# Changing a nanobody against enamine/imine deaminase

The starting design is a nanobody (VHH) that sits against loops and a short strand of its target, enamine/imine deaminase, using both its framework and its CDR loops.

Target sequence: MLRVISTDKAPAAVGPYSQAIAAGGLLFVSGQIPLNPLTGELATEFEAACKQSLENVLQLVTAGGSSLKNVVKVNIYIRDMGKFAILNEIYSSYFKDHKPARAVVEVSNLPKNAPVEIEAVAVIP

Starting design: EVKLVESGGGLVQPGGSLRLSCAASGFTSSIDSMGWYRQTPGKQRDLVADIVRSGYAIYGDSVKGRFTISRDNTKNTVYLQMNSLKPEDTAVYYCAAAPGFFSVDDYWGQGTQVTVSS

Folding the sequences together gives this model.
Amino acid sequence: MLRVISTDKAPAAVGPYSQAIAAGGLLFVSGQIPLNPLTGELATEFEAACKQSLENVLQLVTAGGSSLKNVVKVNIYIRDMGKFAILNEIYSSYFKDHKPARAVVEVSNLPKNAPVEIEAVAVIP
Amino acid sequence: EVKLVESGGGLVQPGGSLRLSCAASGFTSSIDSMGWYRQTPGKQRDLVADIVRSGYAIYGDSVKGRFTISRDNTKNTVYLQMNSLKPEDTAVYYCAAAPGFFSVDDYWGQGTQVTVSS
């Protein structure tokens, strides 16, 4: 059984997709560019962008009935792998001792020329 | 043939205003996303503003509060009202359009120079 997750605490779904989908005890969170859902601002500086994208993911994780400690997979897309150390520092400040499976990939482009996009999978307890 | 035509760029003093417009032609289907990006030498293009057909708009964090995007869906035309211009707003401004907000098939204009200088 599918459950569509929707919250105004994360960027609206603008297009043919959902913010997140719950199915089979898992929560699938759509890729989050660093758009602030309250202000409508896209963070273009890398450190602030990483924080905003992670916050958007975690808001959807919470809206789906899960939590940060239940995130099991994180896929991260960045436009500049030279920023990897900065990404790791920010990421670690959120996840701390929790270590989901993770991939970080350099891509040639992201929606709205965002510097980062983050998607995740979580277990729904 | 898909074509985007920008107008309204130019030289303006700090604190001044400009209004950019971009008209799309040659599309056989509706464009959902239209917006503006800007580029300074040696840097990537950054989002300035984007608006979808429903009126949902987003802005780059450096311009919100000073710039306003709007669109006329019947003309496939997007406008950028730029107020309280600062020297750091100096850039080439590119119109962009796509079938969807997250579409990878973006169309781009040739760009128009905006220069903010005393």

Numbering runs sequentially along each chain rather than following an antibody scheme. Binder residues Ser33, Tyr37, Leu47, Asp50 and Phe101 surround target Lys112. Binder Tyr59 and Asp61 form backbone hydrogen bonds with the target's strand, while binder Phe102 covers a hydrophobic patch. All structures and outcomes here are computed, not measured. Each variant changes the baseline, meaning the best binder so far.

## Ser30Arg, Pro99Leu, Gly100Asp, Phe102Glu

Of these binder residues, only Phe102 makes steady contacts, with target Tyr17, Ile33 and Pro111. Is any binding penalty predicted from these changes?

Result: Yes, a penalty is predicted, and the variant has no reliable pose. Losing the ring may contribute, but the four effects cannot be separated.

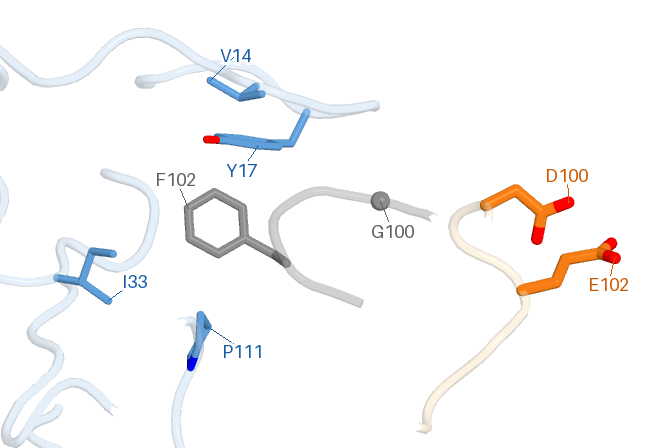
Phe102Glu and Gly100Asp are overlaid on the baseline pose, old side chains gray and new ones orange, with target Val14, Tyr17, Ile33 and Pro111 in blue. The close-ups each come from a single predicted structure, whose polar contacts are dashed; the text follows the consensus of the predictions, so the two can differ.

## Asp50Asn

Binder Asp50 lies against target Lys112 and forms a salt bridge with it. Does Asp50Asn strengthen the modelled hold?

Result: No, predicted binding weakens and the pose is uncertain. Asparagine is similar in size but neutral, suggesting that the charge matters.

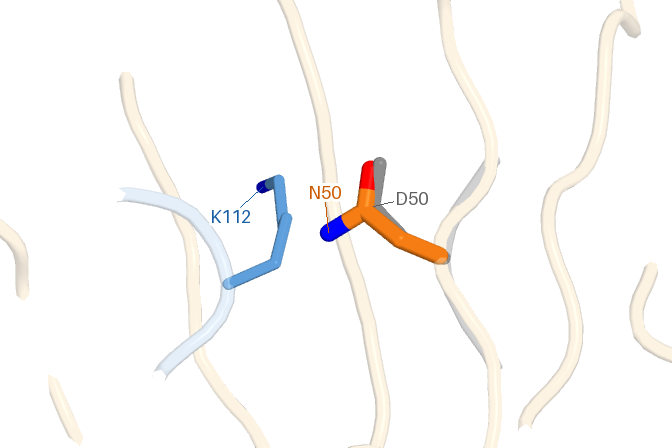
Asp50Asn is overlaid on the baseline pose with target Lys112.

## Val52Thr, Gly100Asp, Phe102Leu, Asp106Arg

Binder Val52 touches target Val14, and binder Phe102 covers the hydrophobic patch; the other two lack steady contacts. How does predicted affinity respond?

Result: Predicted affinity falls, with no dependable placement. Poorer hydrophobic packing is plausible, though no single change can be blamed.

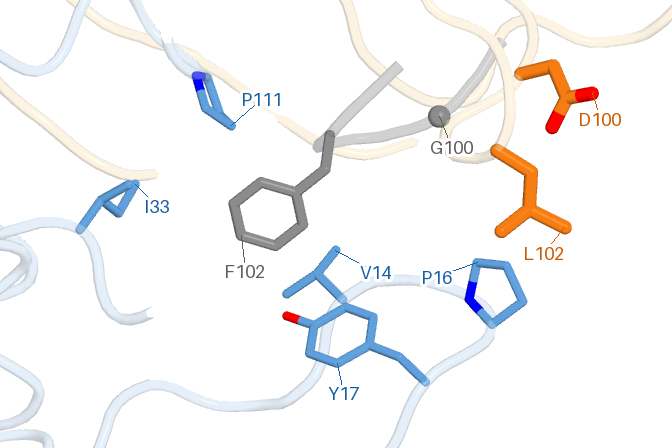
Phe102Leu and Gly100Asp are overlaid on the baseline pose with target Val14, Pro16, Tyr17, Ile33 and Pro111.

## Ile58His, Tyr59Asn, Phe101Ile, Phe102Ser

In the binder, Ile58 meets target Leu35, Tyr59 pairs with the strand, Phe101 touches target Val14 and Lys112, and Phe102 covers the patch. Do these changes carry a predicted penalty?

Result: Yes, modelled binding suffers, and no clear pose emerges. Replacing several large hydrophobic side chains probably sacrifices too much packing.

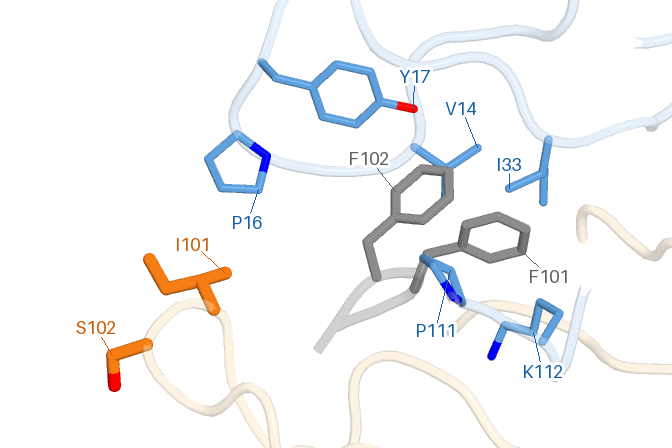
Phe101Ile and Phe102Ser are overlaid on the baseline pose with target Val14, Tyr17, Ile33, Pro111 and Lys112.

## Val52Thr

Binder Val52, in CDR2, rests against target Val14. Does Val52Thr alone strengthen predicted binding?

Result: No, predicted binding gets weaker and placement is unreliable. Threonine swaps a methyl group for a hydroxyl, which may suit this nonpolar neighbour poorly.

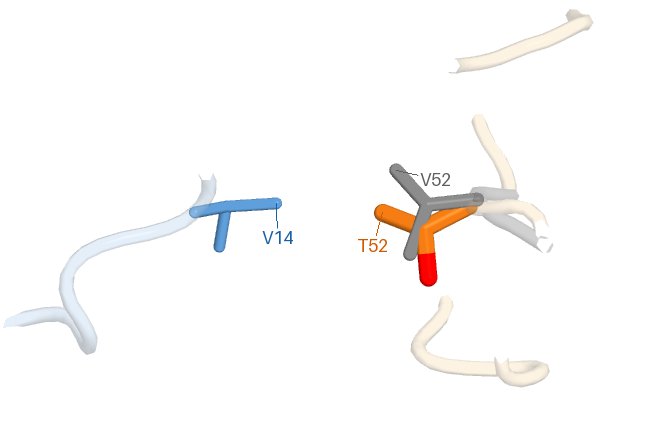
Val52Thr is overlaid on the baseline pose with target Val14.

## Phe102Glu

Binder Phe102, in CDR3, lies against target Tyr17, Ile33 and Pro111. What does Phe102Glu alone do to predicted affinity?

Result: Predicted affinity falls, leaving the pose unresolved. Glutamate likely loses the ring's packing, and its charge would be costly to bury here.

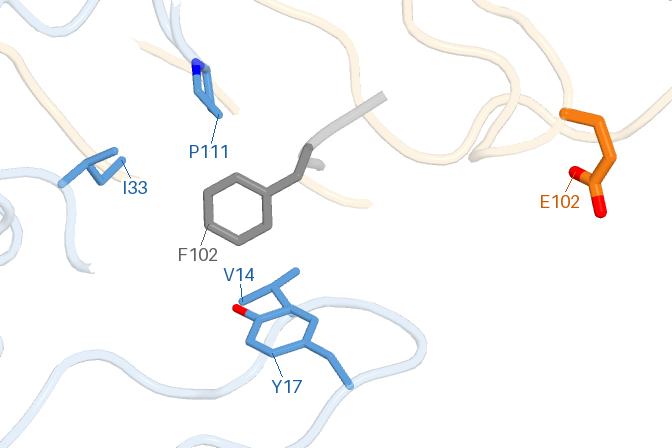
Phe102Glu is overlaid on the baseline pose with target Val14, Tyr17, Ile33 and Pro111.

## Asp50Gln

Binder Asp50 pairs its charge with target Lys112. Is any binding penalty expected from Asp50Gln?

Result: Yes, a penalty is predicted, without a trustworthy pose. Neutral amides of two lengths both fall short, supporting a role for the salt bridge.

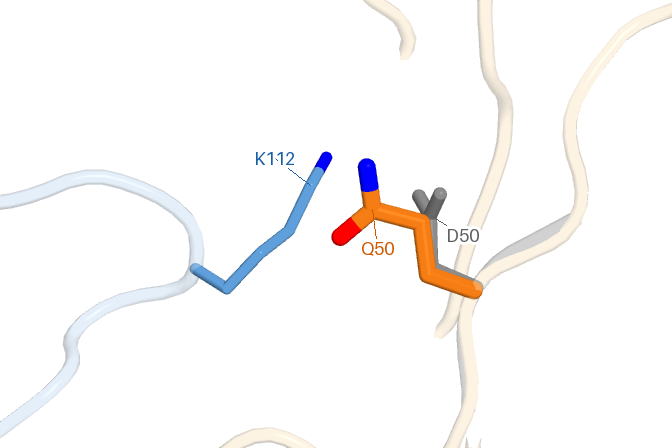
Asp50Gln is overlaid on the baseline pose with target Lys112.

## Asp32Leu, Val52Ala, Pro99Arg, Asp106Ser

Among these binder residues, only Val52 has a steady partner, target Val14. Do the changes tighten the modelled hold?

Result: No, predicted binding weakens, and the variant cannot be placed confidently. Alanine may be too short to reach that partner, but the other changes could also matter.

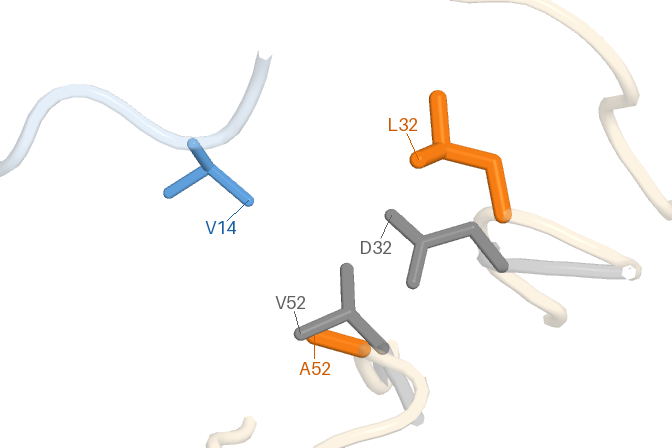
Asp32Leu and Val52Ala are overlaid on the baseline pose with target Val14.

## Phe101His

Binder Phe101 nestles against target Val14 and Lys112, and its backbone hydrogen-bonds to that lysine. How does Phe101His affect predicted affinity?

Result: Predicted affinity drops and the pose is uncertain. The smaller, more polar ring probably covers the valine and the lysine's hydrocarbon stem less well.

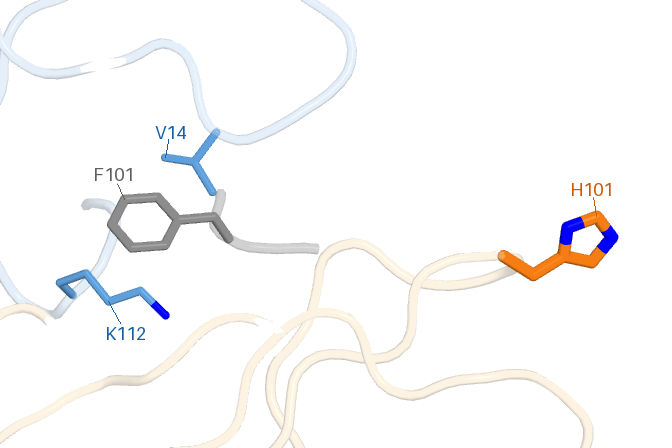
Phe101His is overlaid on the baseline pose with target Val14 and Lys112.

## Asp32Leu, Val52Ala, Gly100Asp, Phe102Met

In the binder, Val52 touches target Val14 and Phe102 covers the patch, while Asp32 and Gly100 lack steady partners. Is there a predicted cost?

Result: Yes, computed binding is weaker, with no settled pose. Altering two hydrophobic contacts together may be responsible. The starting design remains the baseline.

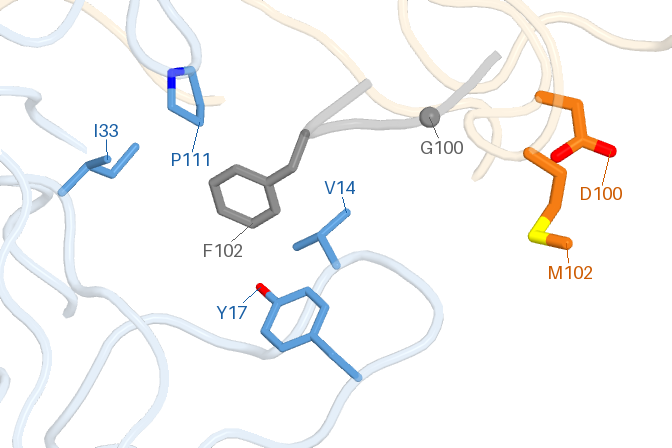
Phe102Met and Gly100Asp are overlaid on the baseline pose with target Val14, Tyr17, Ile33 and Pro111.

## Tyr59Arg

Binder Tyr59, in CDR2, makes backbone-to-backbone hydrogen bonds with target Gly40 and Leu42. Does Tyr59Arg strengthen predicted binding?

Result: Yes, predicted binding is far stronger, and this variant becomes the baseline. Arginine keeps the backbone bonds and adds packing and a salt bridge with target Glu41. Binder Ile58 also gains contact with target Gly40, and binder Asp61 bonds to the backbone of target Thr44. Engaging the glutamate likely reinforces the strand pairing.

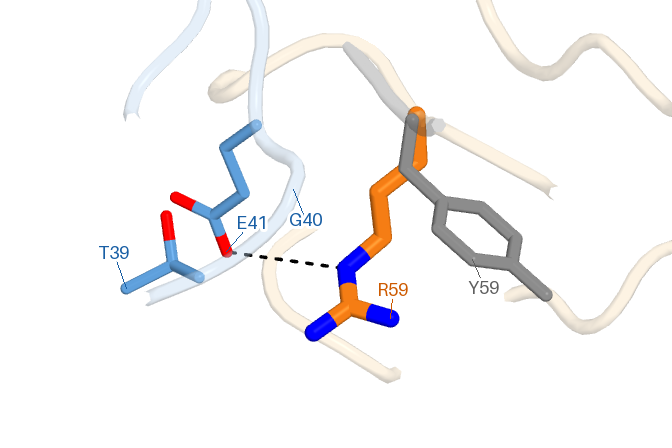
Tyr59Arg is shown with target Thr39, Gly40 and Glu41.

## Asp50Gly, Tyr56Arg, Ile58Val, Phe101Trp

Binder Asp50 and Phe101 hold target Lys112, binder Tyr56 and Phe101 touch target Val14, and binder Ile58 meets target Leu35 and Gly40. How does predicted affinity shift?

Result: Predicted affinity falls sharply, and no reliable pose remains. Losing the salt bridge fits the earlier results at position 50, although its share here is unknown.

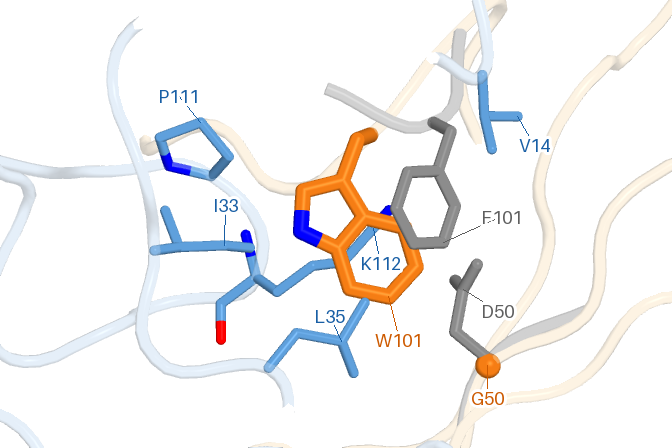
Phe101Trp and Asp50Gly are overlaid on the baseline pose with target Val14, Ile33, Leu35, Pro111 and Lys112.

## Gly100Asp

In the current baseline, binder Gly100 only grazes target Lys112. Is any binding penalty predicted from Gly100Asp alone?

Result: None; it is a predicted bonus, and the change joins Tyr59Arg in the baseline. Aspartate merely brushes target Pro16 and Lys112, so the contacts do not explain the gain. Its earlier appearances in weaker variants show that a combination can conceal a useful change.

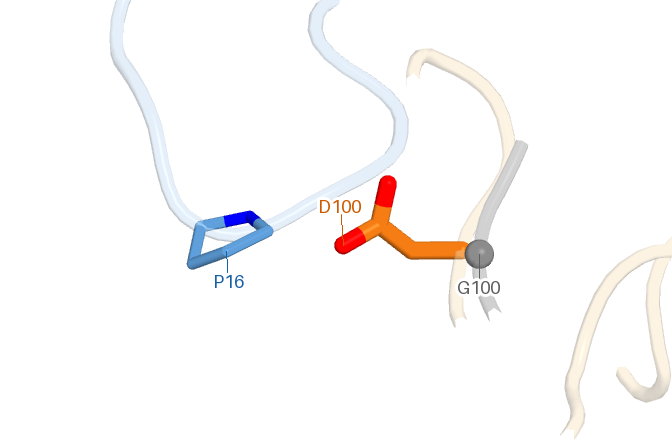
Gly100Asp is shown with target Pro16.

## Ile58Tyr

Binder Ile58 sits against target Leu35. Does Ile58Tyr strengthen the modelled hold?

Result: No, predicted binding is far weaker and placement is uncertain. The bulkier ring may crowd this site and disturb the neighbouring strand pairing.

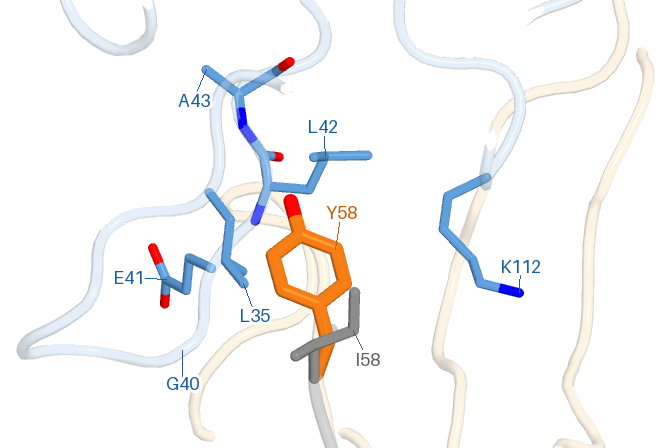
Ile58Tyr is overlaid on the baseline pose with target Leu35, Gly40, Glu41, Leu42, Ala43 and Lys112.

## Arg59His, Pro99Arg, Ser103Ala, Asp106Asn

Binder Arg59 pairs with the strand and touches target Glu41, though this baseline shows no salt bridge there. In CDR3, Ser103 grazes target Pro111 and Lys112, while Pro99 and Asp106 lack steady contacts. What happens to predicted affinity?

Result: Predicted affinity rises, and all four changes enter the baseline. His59 retains the backbone bonds and the contact with target Glu41, suggesting that a salt bridge is not essential there. Arg99 has no steady partner, Ala103 skims target Pro111, and Asn106 brushes target Asn113. Binder Val104 gains packing against target Pro111, perhaps through a shift in CDR3, but no change can be credited alone.

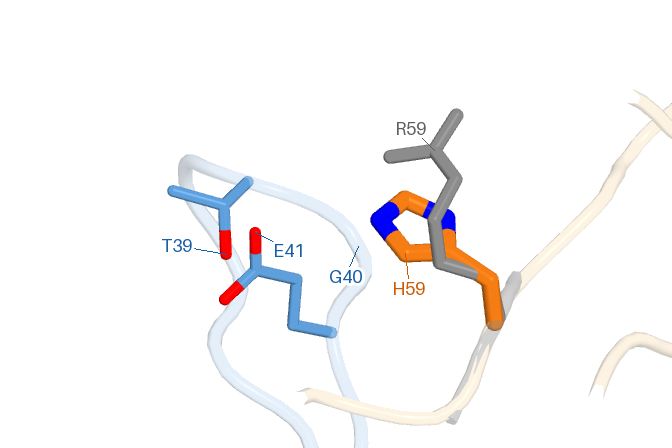
Arg59His is shown with target Thr39, Gly40 and Glu41.

## Ser33Asn, Tyr56Trp, Phe102Tyr, Val104Ile

In the binder, Ser33 hydrogen-bonds to target Lys112, Tyr56 touches target Val14, Phe102 covers the patch, and Val104 meets target Asn109, Leu110 and Pro111. Do these changes bring a predicted penalty?

Result: Yes, a large penalty is predicted. Asn33 loses the hydrogen bond, Trp56 keeps its partner, and Tyr102 trades target Ile33 for Val14. Ile104 replaces packing against target Asn109 with a backbone hydrogen bond. The looser grip on the lysine and the shifted ring are plausible causes, though neither is isolated.

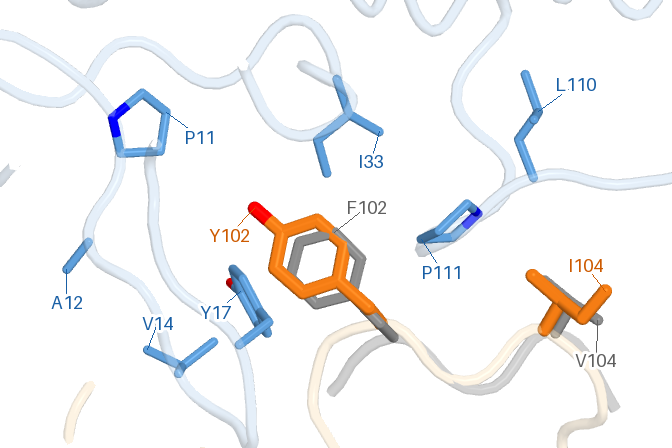
Phe102Tyr and Val104Ile are shown with target Val14, Tyr17, Ile33, Leu110 and Pro111.

## The final design and what the target favors

The best design carries Tyr59His, Pro99Arg, Gly100Asp, Ser103Ala and Asp106Asn. Its predicted binding is far better than that of the starting design, and its interface is modelled with moderate confidence.

Final design: EVKLVESGGGLVQPGGSLRLSCAASGFTSSIDSMGWYRQTPGKQRDLVADIVRSGYAIHGDSVKGRFTISRDNTKNTVYLQMNSLKPEDTAVYYCAAARDFFAVDNYWGQGTQVTVSS

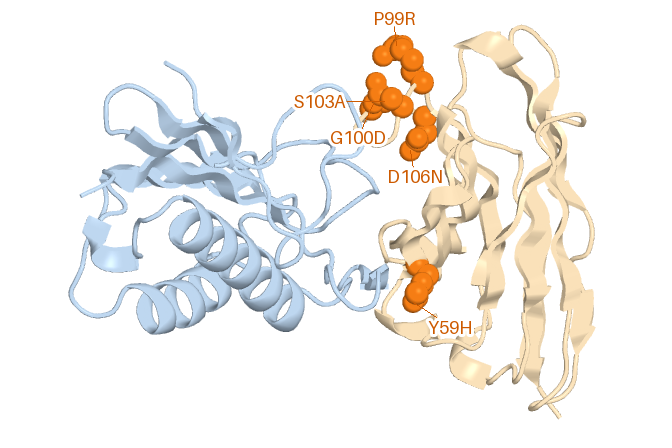
The final complex shows the target in pale blue and the binder in pale orange, with side chains that differ from the start as orange spheres.

The predictions favor a binder that encloses target Lys112, with a negative charge at binder position 50, phenylalanine at 101 and probably a small hydrogen-bonding serine at 33. They also favor phenylalanine at 102 against target Tyr17, Ile33 and Pro111, with binder Val104 packing nearby.

Along the target's strand, they favor backbone pairing through binder positions 59 and 61, a side chain at 59 that reaches target Glu41, such as arginine or histidine, and isoleucine at 58. Aspartate is preferred to glycine at binder position 100, for unclear reasons.

The single changes argue against neutral amides at binder position 50, threonine at 52, tyrosine at 58, histidine at 101 and glutamate at 102, each of which is predicted to weaken binding.